Scientist: The target is a DNA polymerase III delta N-terminal domain-containing protein from the Parcubacteria group, and the binder is a 78-residue minibinder.

Target sequence: MYVVFYGSDRGGVRDAATKYIDKNLPKDATLTTIEAGDYVAGRVSDTLGATSLFGGSEWFVFDGPSENKDFSEEVKESLKEMGESTNIFVILENSLLAEPKKKFTKYAKVITEFSADKSELFNPFALAEALAEKDKRKLWLVLQEARLSGLRDEKIIGMLWWQLKALRLASRTNSAVEAGMKDFPYNKAKRALNKFSQEEPEQLSQSLLQLYHDGHAGKRDLDLALEEWALTL

Starting design: SDLDEIDEELEEALMKFSKTGDEEAAKEKLKELAKDNAEEVLEKLEAMREMVEDLGMNNLLSSASIMIEIVKEIMKNR

Backbone model:
């Protein structure tokens, strides 16, 4: 089995790995740390074949495989075997892009990000839901929460755009298949349309796009324009 | 509706799992939510994964993917 602790908060990653080991390492287990600087070809394969001389479990820490291309590739190729192994692997990584993260996630027992960026703690669904409810007070409050979390206005606009896209698709179609959506989210979007006039999803989409362009062209203060947009919902 | 309450609880479960990494707590919550609505829970999680993937929110994408596999395992063992 393997566990992954990763992210830009390197102190948080290290603390989580230490706490996991301190809590779960048996007295009779062997713990071996492999750093990117100590890697040699086939080292991951060697750890998969390792057995304790005393019948205890074998524990391995892979510290920063992404810092060594060959180490990183061998780890990625071995994730299924590591997940199925009776040996225990604790993997510390930096940031993971979407595709590597998906691969690590597939067989991981635990995978946790430690971000120095507070914006990754923000709940994007709360913003989308406030818009879908057509609740301008809730939308304004959640907008302020997003900003206090350090989200850029472009990211906030992206979340709003995602919800408006779902509303536009539901308004223009008679079935989930026609919209290219699954039944559950489609039916939810269809119900949310009861709070909007027939043309509002498109009008709100166009005004949101316009304030984005005007902000980037320097014609408007994007921060103020977005607040005005939310308050006129 | 009961499905709207499931949406909110599922979003909260995703955010909590993303912050804590506690797979056992996520399994317990998903067993509760999927008891009578497993197919709907799976569809919601897939929609949530699609949204966070489009937004480039990699931690939430990873957490949603794990929760999807947990629900699939729950469904397989019914």
């Amino acid at each position: 089995m393997y566990v992954v602790f990763y992210g830009s908060d390197r102190g948080g990653v290290r603390d989580a790995a230490t706490k996991y080991i301190d809590k779960n390492l048996p007295k009779d287990a062997t713990l071996t740390t492999i750093e990117a600087g100590d890697y040699v070809a086939g080292r991951v394969s060697d750890t998969l074949g390792a057995t304790s001389l005393f019948g205890g479990s074998e524990w391995f820490v892979f510290d920063g495989p992404s810092e060594n291309k060959d180490f990183s590739e061998e780890v990625k190729e071995s994730l299924k075997e590591m997940g199925e192994s009776t040996n225990i692997f604790v993997i510390l990584e930096n940031s993971l892009l979407a595709e590597p993260k998906k691969k690590f996630t597939k067989y991981a027992k635990v995978i946790t990000e430690f971000s120095a960026d507070k914006s990754e703690l923000f709940n994007p669904f709360a913003l989308a839901e406030a818009l879908a409810e057509k609740d301008k007070r809730k939308l304004w409050l959640v907008l302020q929460e997003a900003r206090l979390s350090g989200l850029r206005d472009e990211k906030i606009i992206g979340m709003l755009w995602w919800q408006l896209k779902a509303l536009r698709l539901a308004s223009r179609t008679n079935s989930a298949v026609e919209a290219g959506m699954k039944d559950f989210p489609y039916n939810k979007a269809k119900r949310a349309l009861n709070k909007f006039s027939q043309e509002e999803p498109e009008q709100l989409s166009q005004s949101l796009l316009q304030l984005y362009h005007d902000g980037h062209a320097g014609k408007r203060d994007l921060d103020l324009a977005l607040e005005e947009w939310a308050l006129t919902l | 509706s009961d499905l709207d309450e499931i949406d909110e609880e599922l979003e909260e479960a995703l955010m909590k799992f993303s912050k804590t990494g506690d797979e056992e707590a996520a399994k317990e919550k998903l067993k509760e939510l999927a008891k009578d609505n497993a197919e709907e829970v799976l569809e919601k999680l897939e929609a949530m994964r699609e949204m966070v993937e489009d937004l480039g929110m990699n931690n939430l994408l990873s957490s949603a993917s794990i929760m999807i596999e947990i629900v699939k395992e729950i469904m397989k063992n019914r």

How does the binder sit?

Colleague: Mainly through its first and third helices. Its Leu14, Met48, Met51 and Val52 gather around the target's Phe125, while its Leu55, Met57 and Leu60 cover the area of target Pro124 and Met159. Its Leu3, Asp7, Glu43 and Lys44 meet the target's Phe184. These structures, like every gain, loss or tie that follows, are computed estimates and not measurements.

Scientist: What does the substitution E11Q do?

Colleague: It is favored by the calculation and becomes the current lead. The binder's Glu11, in helix 1, lies against the target's Phe125 with its negative charge near target Glu129. Glutamine keeps the packing and hydrogen-bonds to Glu129, so it probably replaces a repulsion with an attraction at almost the same size.

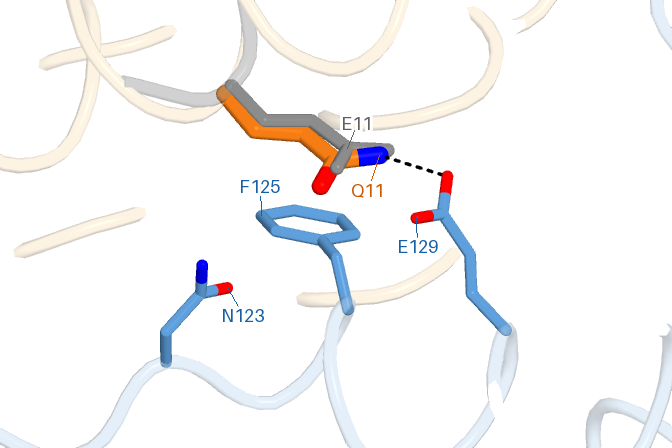
E11Q beside target Asn123, Phe125 and Glu129, with the old side chain gray, the new one orange and target residues blue. In every panel, a dashed line is a polar contact in that particular model; only those that persist from model to model count as bonds in the text.

Scientist: How about Q11Y+L14Y?

Colleague: The calculation strongly disfavors it. In the current lead, both helix 1 residues rest on the target's Phe125. With the tyrosines, the binder cannot be placed reliably, so there are no new contacts to interpret. Two bulky rings may crowd that spot, but neither can be blamed separately.

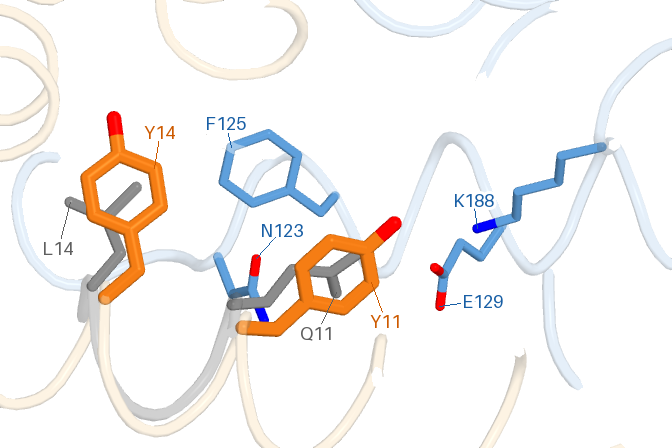
Q11Y+L14Y laid onto the earlier pose, with target Asn123, Phe125, Glu129 and Lys188.

Scientist: And E8P?

Colleague: That candidate is disfavored. The binder's Glu8 sits near the like-charged target Glu129, and proline makes no lasting contact. Removing the charge might seem useful, but proline lacks the backbone hydrogen that a helix needs for bonding, so it likely disturbs helix 1.

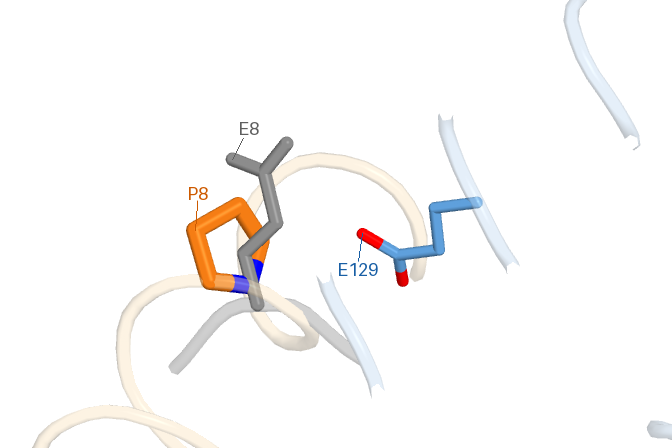
E8P shown with target Glu129.

Scientist: What happens with M15Q+T20D?

Colleague: It is heavily disfavored. Both substitutions are in helix 1. Gln15 lies against the target's Asn123 as methionine does, and position 20 merely goes from grazing target Ile111 to grazing Thr112. The contacts don't explain so large a drop.

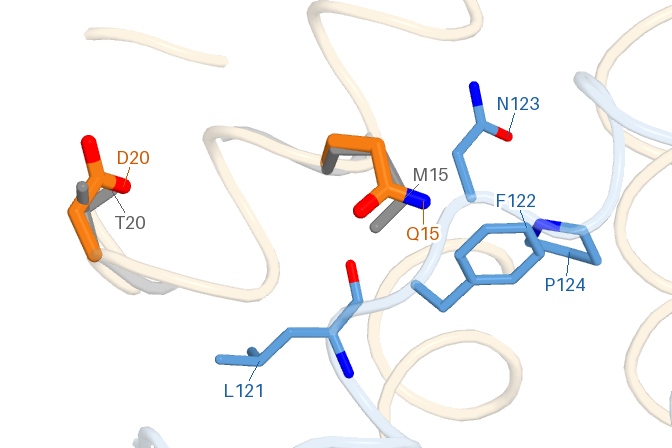
M15Q+T20D with target Leu121, Phe122, Asn123 and Pro124.

Scientist: Where does L3R+L60M land?

Colleague: About level, so the current lead stays. There the binder's Leu3 has no consistent partner, and arginine brings a positive charge near the target's Lys138. In helix 4, Met60 covers target Pro124 just as leucine does, which suggests that one flexible hydrophobic side chain can stand in for the other.

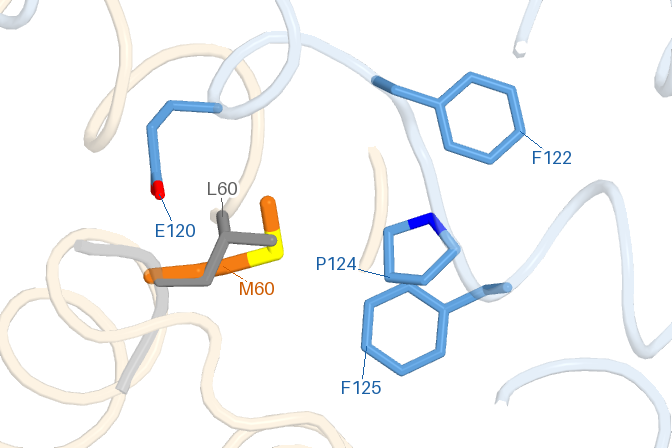
L60M with target Glu120, Phe122, Pro124 and Phe125.

Scientist: What about E40I+M48H, both in helix 3?

Colleague: The calculation disfavors the pair. Position 40 loses a glancing touch on the target's Phe184. His48 still meets target Phe125, though it is more polar than methionine and may suit that ring less well. The hydrogen bond from binder Gln11 to target Glu129 also disappears. Either substitution could be responsible.

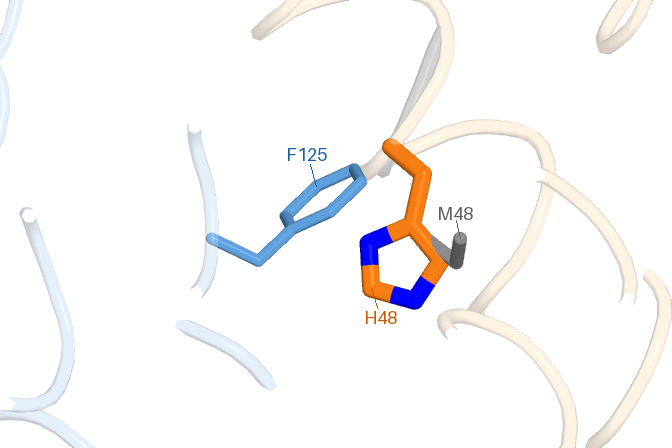
M48H beside target Phe125.

Scientist: How does L14Y+M15Y fare?

Colleague: It is disfavored by a wide margin. The binder's Tyr14 stays on target Phe125. Its Tyr15 keeps methionine's contact with target Asn123, spreads onto Leu121 and Phe122, and hydrogen-bonds to the Leu121 backbone. Meanwhile the binder's Val52 comes off Phe125. The rings may disrupt the fit between helices, and the added contacts evidently don't ensure a better design.

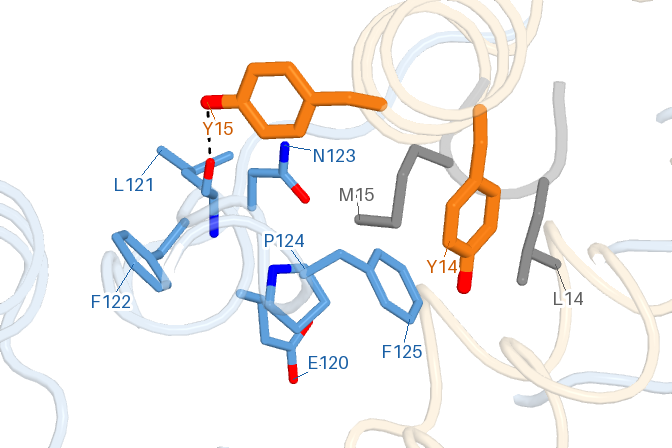
L14Y+M15Y along the target stretch from Glu120 to Phe125.

Scientist: And K19I+M57V?

Colleague: This one is disfavored. The binder's Ile19 touches target Leu121 as lysine does. Its Met57, in the loop after helix 3, reaches target Pro124 and Met159, whereas valine only brushes Leu151, and the binder shifts position. Lost reach is a plausible cause, though the pair doesn't isolate it.

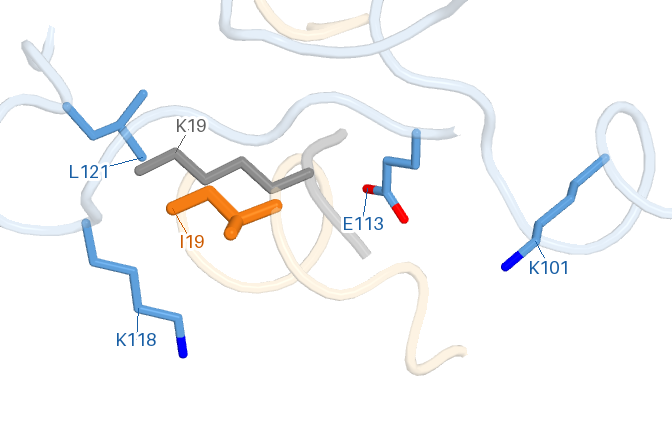
K19I with target Lys101, Glu113, Lys118 and Leu121.

Scientist: What comes of L3V+K44I?

Colleague: The calculation favors it, and both substitutions join E11Q in the current lead. The binder's Val3 settles on target Phe184, where Leu3 has no steady hold in the previous lead. In helix 3, Ile44 takes over lysine's contact with the same ring, and binder Met15 also picks up target Phe125. Compact hydrophobic groups probably suit Phe184, but the credit belongs to the pair.

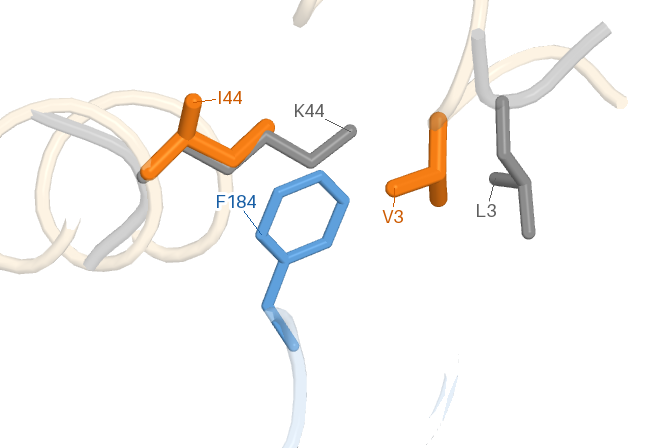
L3V+K44I around target Phe184.

Scientist: Does S18A make a difference?

Colleague: It is neither favored nor disfavored, and isn't kept. The binder's Ser18, in helix 1, has no regular target contact, and alanine only grazes the target's Leu121.

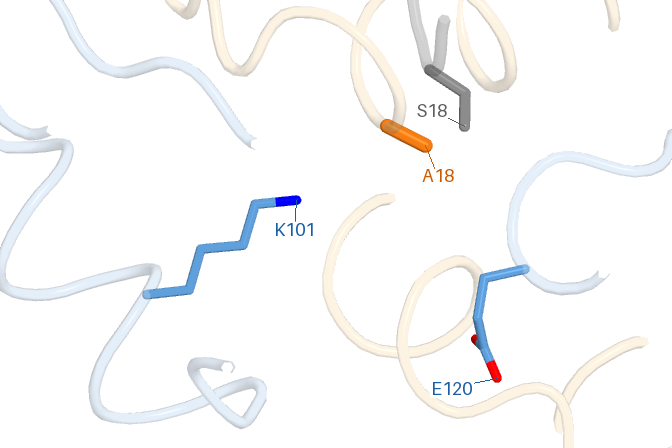
S18A with target Lys101 and Glu120.

Scientist: What about D4G?

Colleague: The calculation is indifferent, so the current lead keeps Asp4. That helix 1 residue forms a salt bridge with the target's Arg191, which glycine gives up. The bridge seems to contribute little, as is common for charge pairs exposed to water.

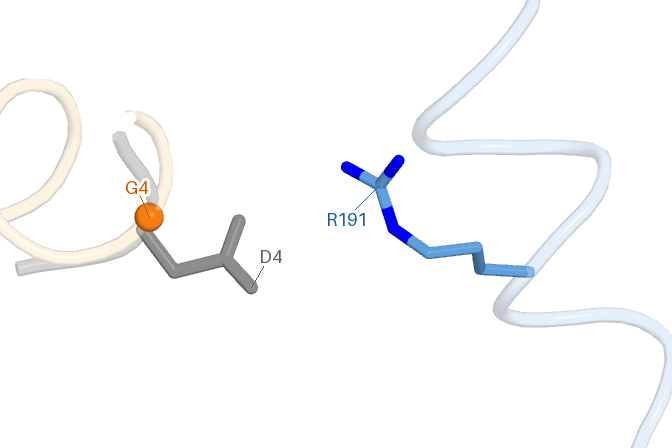
D4G beside target Arg191.

Scientist: How does E43Y+L55W compare?

Colleague: It comes out disfavored. In helix 3, Tyr43 removes a negative charge near the target's Asp183 and moves a hydrogen bond from the backbone of Phe184 to that of Asp183. The binder's Trp55 keeps leucine's contacts with target Lys155, Met159 and Trp162, adding Pro124, Phe125 and Ala128. But the binder moves, and its Met51 leaves Pro124, so the extra bulk may displace existing packing.

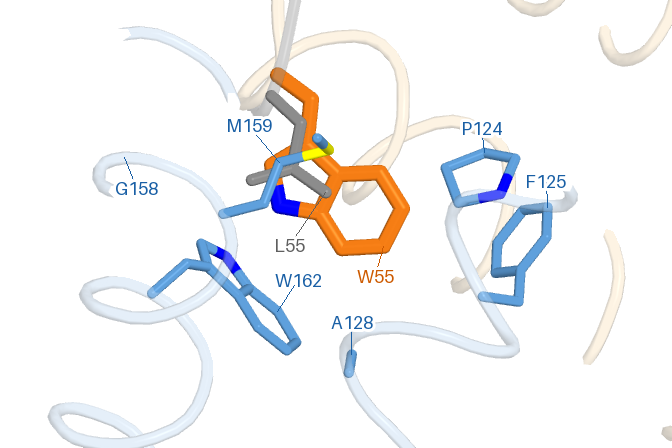
L55W among target Pro124, Phe125, Ala128, Met159 and Trp162.

Scientist: And S18A+N59K?

Colleague: This pair is favored and goes into the current lead. In helix 4, Asn59 simply rests against the target's Glu120. Lysine forms a salt bridge with target Asp9, while its backbone hydrogen-bonds to Glu120. The binder's Ala18 again just skims target Leu121. Since S18A alone is neutral, the gain likely comes from putting lysine beside these acidic residues.

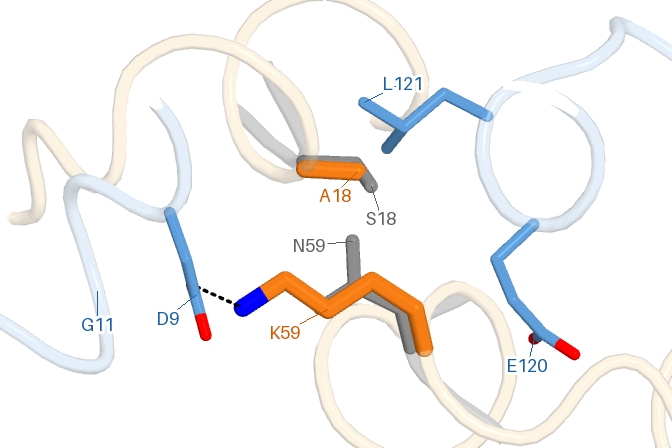
S18A+N59K with target Asp9, Gly11, Glu120 and Leu121.

Scientist: What does M15E+M57Y do?

Colleague: The calculation disfavors it sharply. The binder's Glu15 remains against target Asn123 but introduces a charge. Its Tyr57 keeps target Pro124 and trades Met159 for Lys155. The binder's Met51 and Leu55 both lose Pro124, and its Asp54 loses a hydrogen bond to target Trp162. The flexible, uncharged methionines may fit better, though their separate shares are unknown.

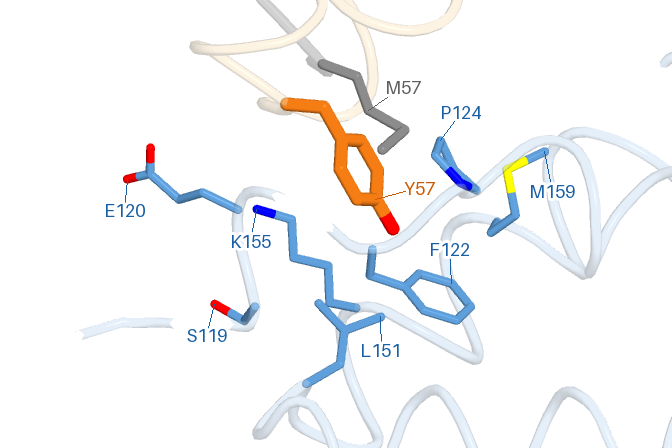
M57Y with target Pro124, Leu151, Lys155 and Met159.

Scientist: How about L14A?

Colleague: It is disfavored. The binder's Leu14 reaches target Phe125, and alanine doesn't. Other contacts go too: binder Lys19 with target Leu121, binder Met51 with target Pro124, and binder Asp54 with target Trp162. So small a side chain may loosen the surrounding interface.

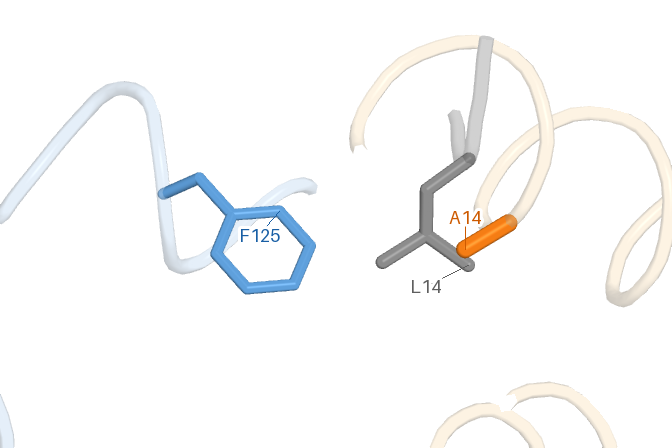
L14A beside target Phe125.

Scientist: What is the result for G21Q+L60Y?

Colleague: The calculation disfavors that candidate. The binder's loop residue Gly21 lightly touches target Arg10, Gly11 and Arg14, while glutamine lies against Thr112 and Phe114. Its Tyr60 retains target Pro124, adds Leu121 and Phe122, and hydrogen-bonds to the Leu121 backbone. However, binder Met51 and Leu55 leave Pro124, and binder Lys59 loses its bridge to target Asp9. The new contacts may cost more useful ones.

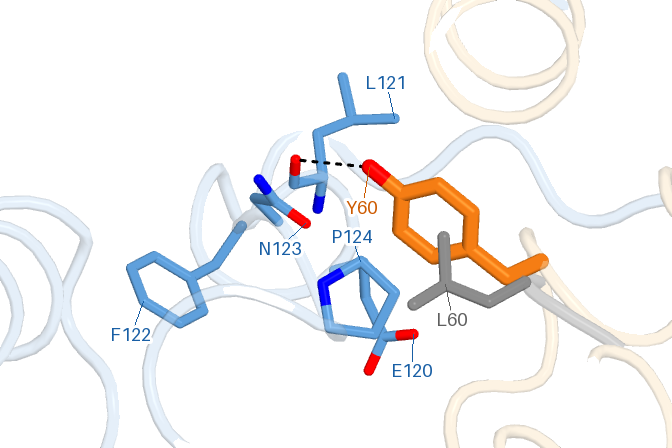
L60Y along the target stretch from Glu120 to Pro124.

Scientist: And L14T?

Colleague: It is essentially a tie, and leucine stays. Threonine loses the contact with target Phe125 just as alanine does, so that loss alone can't explain L14A. Here binder Leu55 slips off target Pro124, but the other contacts lost with alanine survive. Perhaps a branched side chain fills enough space to support its neighbors.

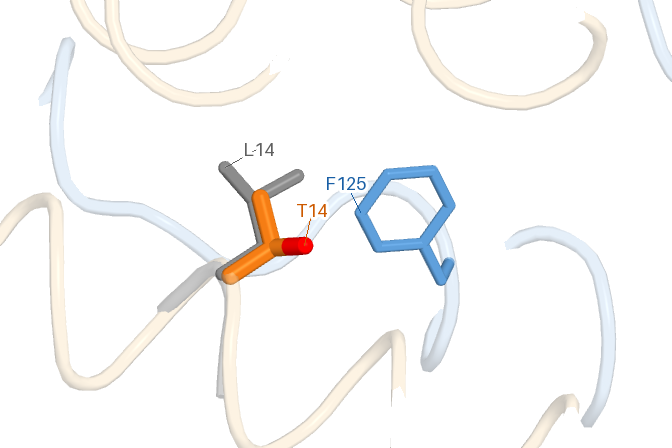
L14T beside target Phe125.

Scientist: What happens with K19Y+D54L?

Colleague: It is disfavored by the calculation. The binder's Tyr19 keeps lysine's contact with target Leu121. In helix 3, Asp54 hydrogen-bonds to target Trp162, which leucine's side chain cannot do and scarcely reaches. Binder Leu55 also loses target Pro124 and Trp162, and the salt bridge to target Asp9 goes. The polar contact may help position this end of the helix, but it isn't tested alone.

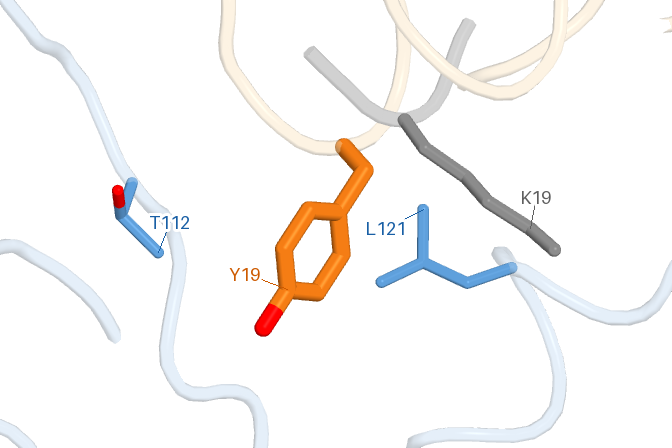
K19Y with target Thr112 and Leu121.

Scientist: Which design ranks highest overall?

Colleague: The one carrying L3V+E11Q+S18A+K44I+N59K. The calculation strongly favors it over the start, and its interface is predicted with confidence.

Its sequence: SDVDEIDEELQEALMKFAKTGDEEAAKEKLKELAKDNAEEVLEILEAMREMVEDLGMNKLLSSASIMIEIVKEIMKNR

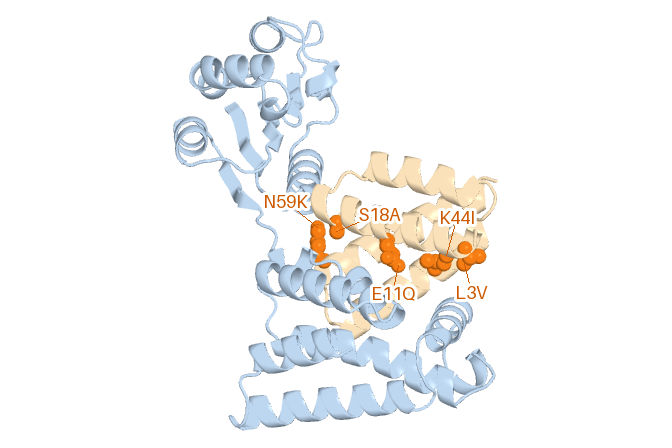
The whole final complex, with the target pale blue, the binder pale orange and side chains that differ from the start as orange spheres.

Scientist: So what does this target want from a binder?

Colleague: The predictions favor nonaromatic hydrophobic side chains over the target's Pro124, Phe125, Met159 and Trp162, supplied by binder Met48, Met51, Val52, Leu55, Met57 and Leu60. Binder position 14 accepts leucine or threonine, and position 60 appears to tolerate methionine. At the target's Phe184, binder Val3 and Ile44 are favored together.

Around that packing, the predictions prefer a neutral hydrogen-bonding residue at binder position 11, facing target Glu129, and a positive one at 59, facing target Asp9. The binder's Met15 and Asp54 seem worth keeping, although that evidence comes only from paired substitutions.

They disfavor proline at binder position 8, alanine at 14, and every candidate that adds an aromatic ring. Those rings always arrive with a second substitution, but the pattern suggests avoiding bulk that gains contacts of its own while pulling its neighbors off the target's Pro124 and Phe125.